# A minibinder at the surface of a DUF6993 protein

The target was a DUF6993 domain-containing protein from Subtercola, possibly just one domain of it. Its binding site combined a face of strands with the neighbouring loops.

Target sequence: MPGGTAAENLAYFDYVNSQTISTAAAQNQTAGGVAFTSALRTGGFAIADMQVTPDITTVGVKADSIQFSVAMKGQCLVGQYGFGQYHSLVAPLLGTGKCLIGDTRAIDW

Starting minibinder, 84 residues long: SNEELDKYAERIKDIIAKEYGVTPEEFLKSFKELMKKGEAKIKEIGGMEWLVFSHEGDPLMVSVNLLEQPDKSQITIIPYNPNN

Predicted starting complex, target first:
């Protein structure tokens, strides 16, 4: 269960997201934003602290990659999945209070 | 190149302006100053290339695919850790 700083939770964040990728692959699917954010919520991260980018770009094509984030105590856990590869980072919370800016979507699930 | 950096700045100016409560012109002016100092640049992070820069003290990055694959890229700007 997550607690403490973003940095202290990075390994758990990565574990949950890697399991999400593997579960989708077992069903011949590519995990999307709903899958990652739902798995993170089940893993104990709060939806209210999450942001995610859409799976489909504004011109209607599948995005090359998606990003998703959890804000924790002034830091961000940021995950990226695209081109069959997963990467993550810990970074400072932006002065605006967000982890992602630009093309994000509401999390209403 | 500086021409490419300017193109990235043009693509994100309205997003930065809205988020930080500045005008797009104020952002473009500040971004030009970063370019002069060599503080707006392309870096490889996580196996991908990013334009990295700072704005109002926030370390930010945006994928180079914004120009290279514009139909397949969201315009998403994310923080990074400049000390890594």

Initially, the binder's first helix met the target loop carrying T96, K98 and I101, while its strands touched target Q80, P92 and L94. Its long C-terminal loop ran past target T57 and D64 and paired with the backbone of target I101.

All structures and binding outcomes here were computed, with no measurements behind them. Each design made one or more swaps in the baseline, the best binder up to that point.

## The C-terminal loop

The first design, K72M/I77H/Y80S, moved predicted binding downward. Binder K72 had made a backbone hydrogen bond with target D64, and binder I77 another with target I101. Both bonds disappeared as the pose shifted, and the more polar histidine only grazed I101. Position 80 of the binder stayed peripheral. No single swap could be blamed.

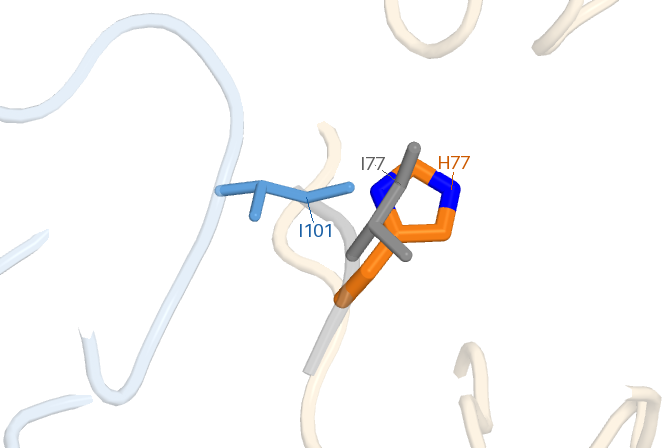
I77H beside target I101, with the old side chain gray, the new one orange and the target residue blue. Here and below, any dashes link polar atoms that lie close in one sampled model; some don't hold up in repeat predictions, and the text doesn't count them.

The Q69K variant's predicted grip was tighter than before, and it became the baseline. The loop glutamine had hardly reached target D64, whereas lysine lay against it and formed a salt bridge. Pairing a long, positive side chain with this carboxylate probably supplied the gain, although packing also changed elsewhere: binder I15 and Y20 met target I101, and binder N65 met target F83.

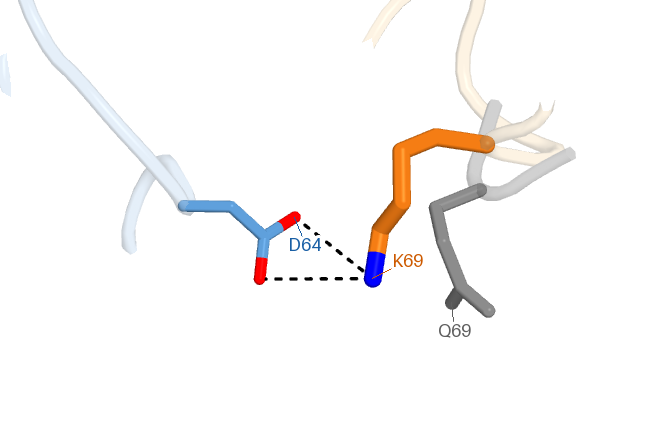
Q69K beside target D64.

The D71S/T76S/P79I variant was predicted to engage the target far less strongly than the baseline. Binder D71's hydrogen bond to target T57 was lost with serine. Binder S76 still bonded to target Q67 but, lacking threonine's methyl group, no longer touched target T53 or L100. Binder I79 kept proline's contacts with target A91 and L94, while trading target C76 and C99 for P92 and L93. The cost may have been spread along the loop.

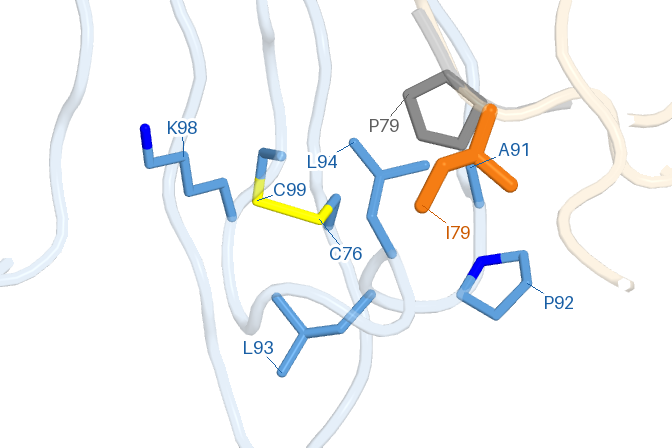
P79I among target C76, A91, P92, L93, L94 and C99.

## The first helix and the target's T96 loop

Y20R/Y80H sharply reduced the computed affinity. Binder Y20, in the first helix, had rested on target T96 and I101; arginine only brushed them, and neighbouring binder E19 lost its hydrogen bond to T96. Binder H80 remained as marginal as the tyrosine it replaced, making position 20 the likelier source of the loss.

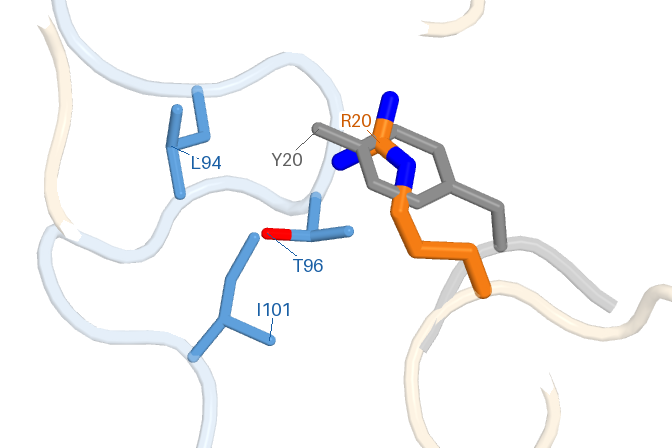
Y20R near target L94, T96 and I101.

Y20L alone was classed as strongly affinity-reducing in the prediction. It removed the ring that had covered target T96 and I101, and the complex could not be modelled reliably, so leucine's contacts were unknown. The result suggested that hydrophobicity alone was insufficient at this position.

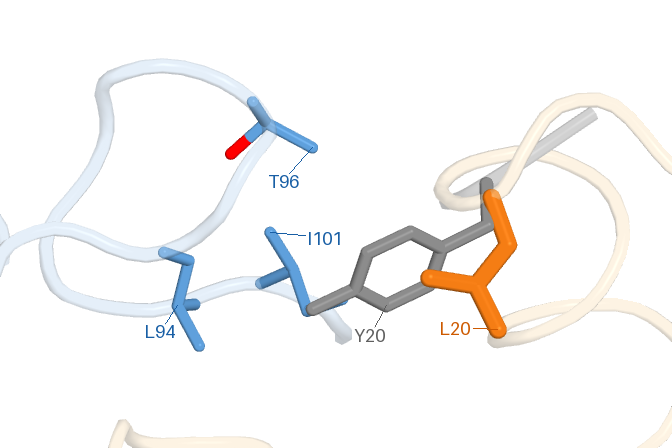
Y20L with target L94, T96 and I101.

## The strand face and its surrounding loops

With W50F, predicted binding went steeply downward. Tryptophan, on the binder's second strand, had only skimmed target Q80, and phenylalanine made no lasting contact. Farther away, binder E19 let go of target T96, and binder I15 moved from target I101 to G102. The swap removed both bulk and a hydrogen-bond donor, but the local contacts did not explain so large a fall.

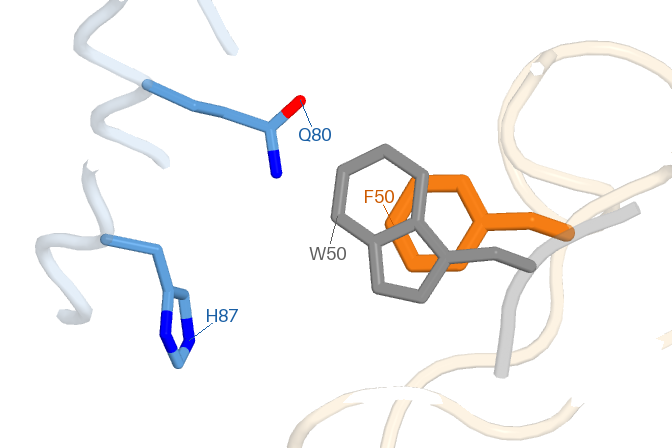
W50F near target Q80 and H87.

The G46Y/K69S/Y80F variant's modelled grip was far looser than the baseline's. Binder Y46, in a loop, gained packing against target H87 and L89 and a backbone hydrogen bond to H87, while binder F80 stayed at the fringe. The short serine at binder position 69, however, gave up the salt bridge to target D64. That loss, or the loss of glycine's backbone freedom, may have outweighed the added contacts.

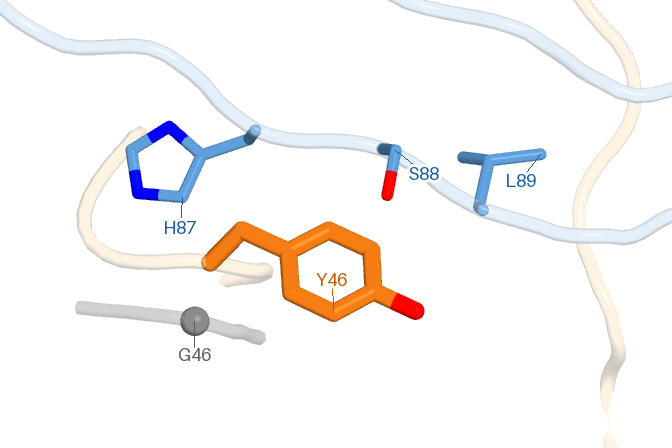
G46Y beside target H87, S88 and L89.

The Y20W/L66M/K69R variant was expected to engage the target much less strongly than the baseline. Binder W20 still met target T96 and I101, and binder R69 preserved the bridge to target D64. In the binder's third helix, though, M66 lost leucine's contact with target F83, as did its neighbour N65, and binder D71 left target T57. Chemically conservative swaps could thus be costly in combination.

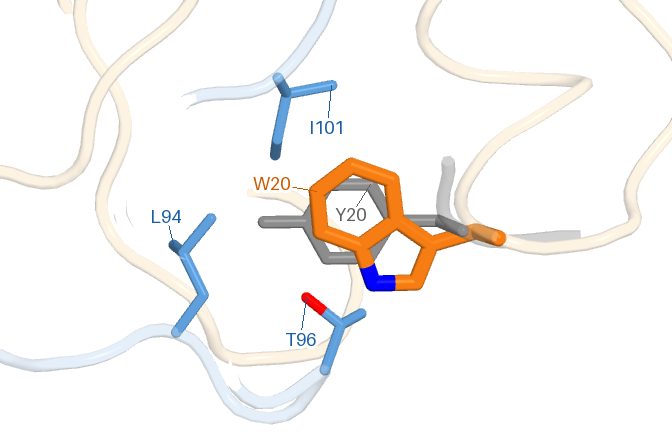
Y20W near target L94, T96 and I101.

## Acidic side chains and their loop partners

D71E was predicted to reduce affinity. The binder's aspartate had nestled against target T57 and hydrogen-bonded to it, but glutamate found no stable partner. Binder N65 and L66 also came away from target F83. Since the charge was unchanged, the extra methylene probably placed the carboxylate poorly for this loop.

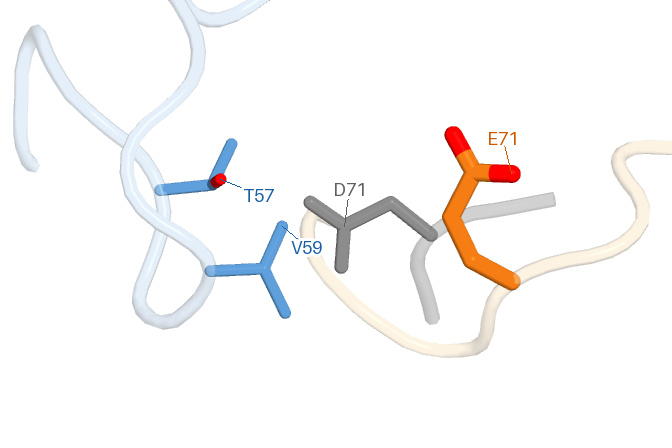
D71E near target T57 and V59.

The prediction for E19M/I45S/I77Y was a large loss of affinity. Binder M19 kept contact with target I101 but lost glutamate's hydrogen bond to target T96 and salt bridge to target K98. Binder Y77 retained the backbone pairing with I101 and added packing. Binder position 45, on the first strand, had no regular target contact either way, though serine there might have weakened the fold. These effects could not be separated.

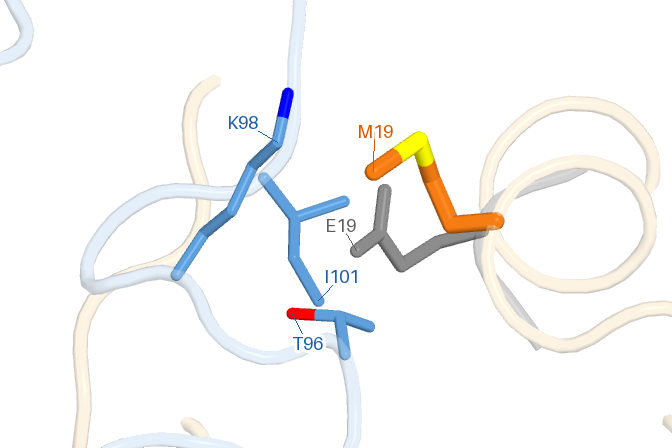
E19M beside target T96, K98 and I101.

D71E/Y80I sent predicted binding far downward. Binder E71 again lacked the bond to target T57 and merely grazed target V59. Binder I80, like the tyrosine, scarcely met target A91 and P92. The fall exceeded that of D71E alone, suggesting a role for binder Y80 that its target contacts did not reveal.

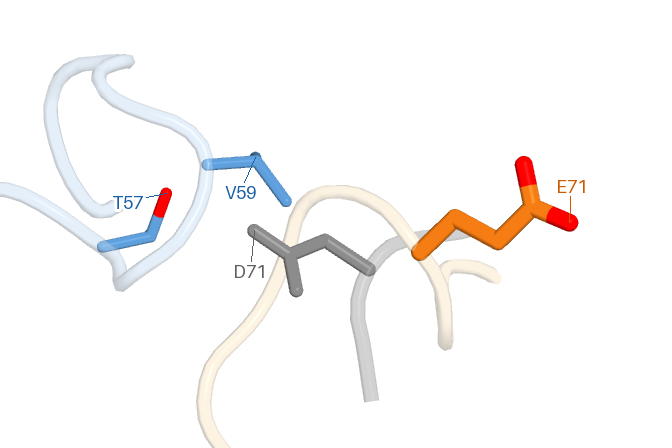
D71E with target T57 and V59.

## The helices at target F83 and I101

The N65F variant's computed grip was about as tight as before, and the swap was not kept. In the binder's third helix, phenylalanine retained asparagine's contact with target F83 and also reached target D64. Meanwhile, binder L66 lost F83 and binder D71 lost target T57, so gains and losses may have cancelled.

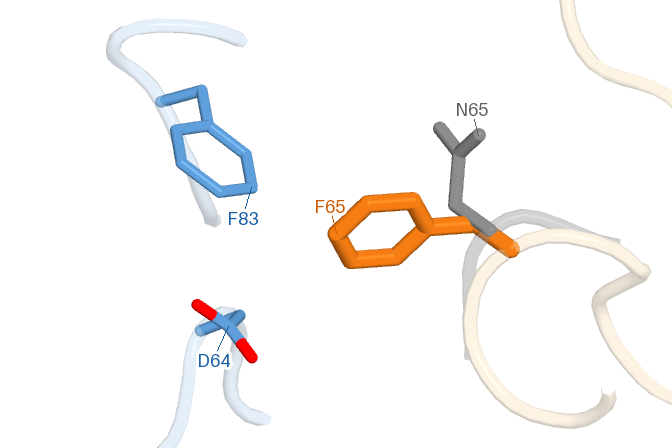
N65F beside target D64 and F83.

The E19D/P59L/K72P variant was predicted to engage the target more strongly, and all three swaps joined Q69K in the baseline. The shorter binder D19 gave up target T96 and K98, stayed against target I101 and hydrogen-bonded to the backbone of target G102. Binder L59, on the third strand, made a glancing new contact with target L94. Binder P72, like the baseline's lysine, had no persistent partner, but may have stiffened the loop. Elsewhere, binder M48, W50 and I77 gained packing, while binder D71 lost its bond to target T57. The credit belonged to the set.

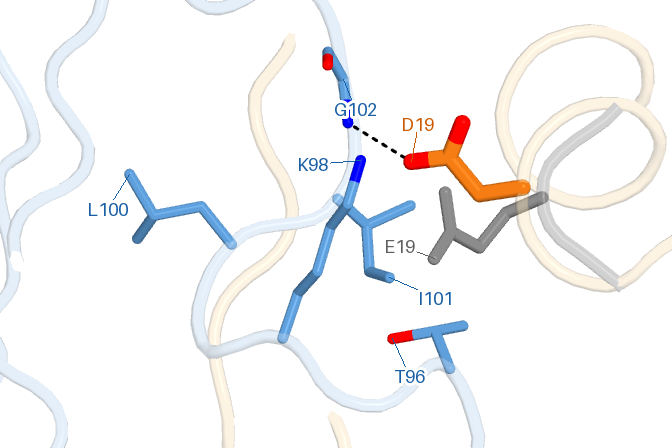
E19D among target T96, K98, I101 and G102.

## Target Q80 and positions outside the contact surface

E33K/W50Y was roughly affinity-neutral in the model, leaving the baseline unchanged. Binder W50 had by now lain against target Q80 and H87; tyrosine exchanged that packing for a hydrogen bond to Q80. Binder M48 gained contact with target F83, and binder I78 with Q80. Position 33, in the binder's second helix, made no sustained target contact with either charge.

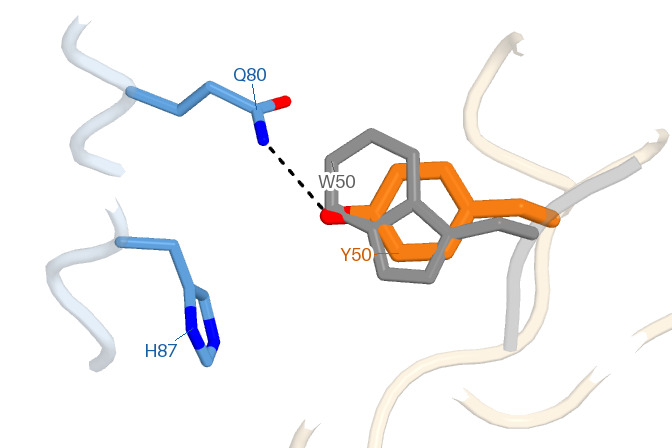
W50Y beside target Q80 and H87.

I16V was classed as about neutral for predicted affinity and was not carried forward. Neither side chain at this position in the binder's first helix held a target contact, which may be why removing one carbon mattered little. Binder I78 gained contact with target Q67, without evident benefit.

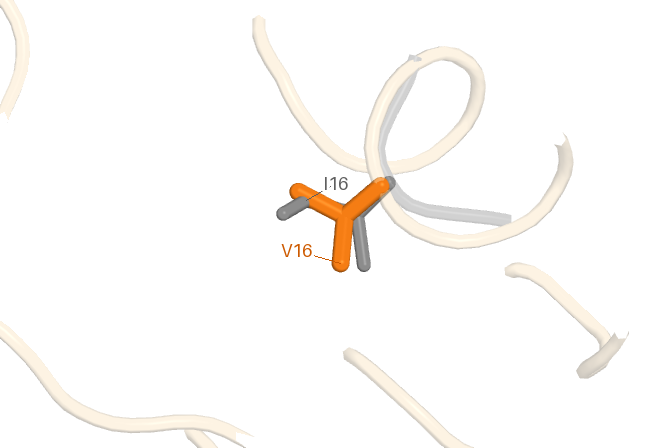
I16V, with no target residue near enough to be drawn.

E4R/W50Y moved predicted binding upward, and both swaps were kept. Binder Y50 again replaced tryptophan's packing with a hydrogen bond to target Q80, and binder M48 and I78 made the same gains as in E33K/W50Y. Binder position 4, in the first helix, had no lasting target contact before or after. Contacts therefore did not explain why this pair fared better than that one; longer-range electrostatics or an effect on the binder's helices were possibilities.

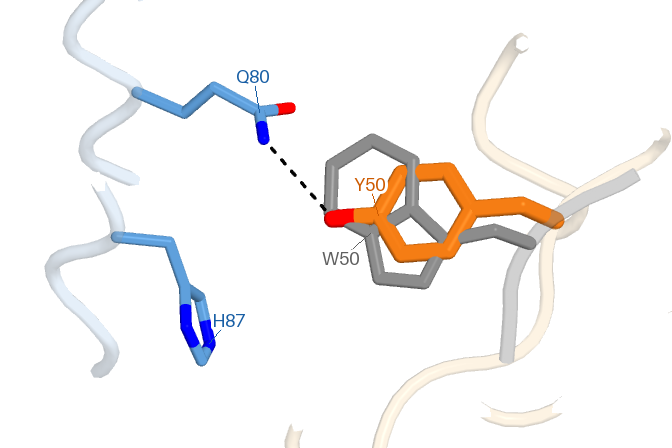
W50Y with target Q80 and H87.

## The interface as a whole

The best design carried E4R/E19D/W50Y/P59L/Q69K/K72P. It was predicted to bind far better than the starting binder, with a confidently modelled interface.

Final sequence: SNERLDKYAERIKDIIAKDYGVTPEEFLKSFKELMKKGEAKIKEIGGMEYLVFSHEGDLLMVSVNLLEKPDPSQITIIPYNPNN

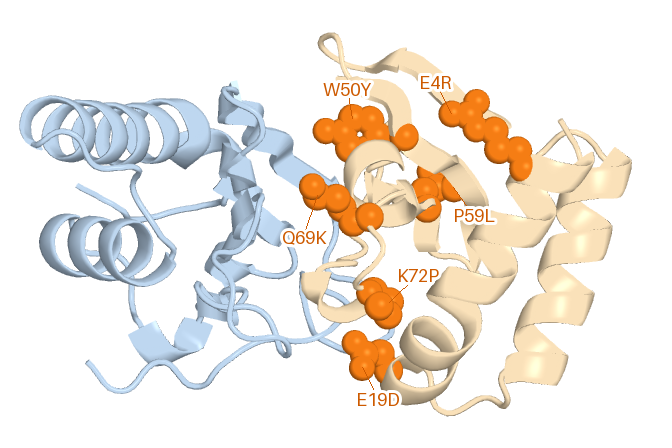
The final complex, with the target pale blue, the binder pale orange and the side chains that differ from the start as orange spheres.

The predictions favored a binder that combined hydrophobic packing with well-placed polar contacts. The clearest single gain was lysine at binder position 69, opposite target D64. Binder I15, Y20, L60 and I77 gathered around target I101, with tyrosine preferred at 20 and I77 also supplying backbone pairing. Along the binder's loop, aspartate was preferred to glutamate at 71, facing target T57, while binder T76 met target T53 and Q67, and binder P79 met target A91 and L94. Binder M48, N65 and L66 covered target F83.

Opposite target Q80, the predictions favored an aromatic side chain able to hydrogen-bond at binder position 50, either tryptophan or tyrosine. Binder D19, reaching the backbone of target G102, was supported only together with L59 and P72, and binder R4 only together with Y50. The binder swaps most clearly disfavored were Y20L, W50F and D71E. Combinations that removed the salt bridge to target D64, broke the backbone pairing with target I101 or replaced binder Y80 also fared poorly in the predictions, even when they added contacts elsewhere.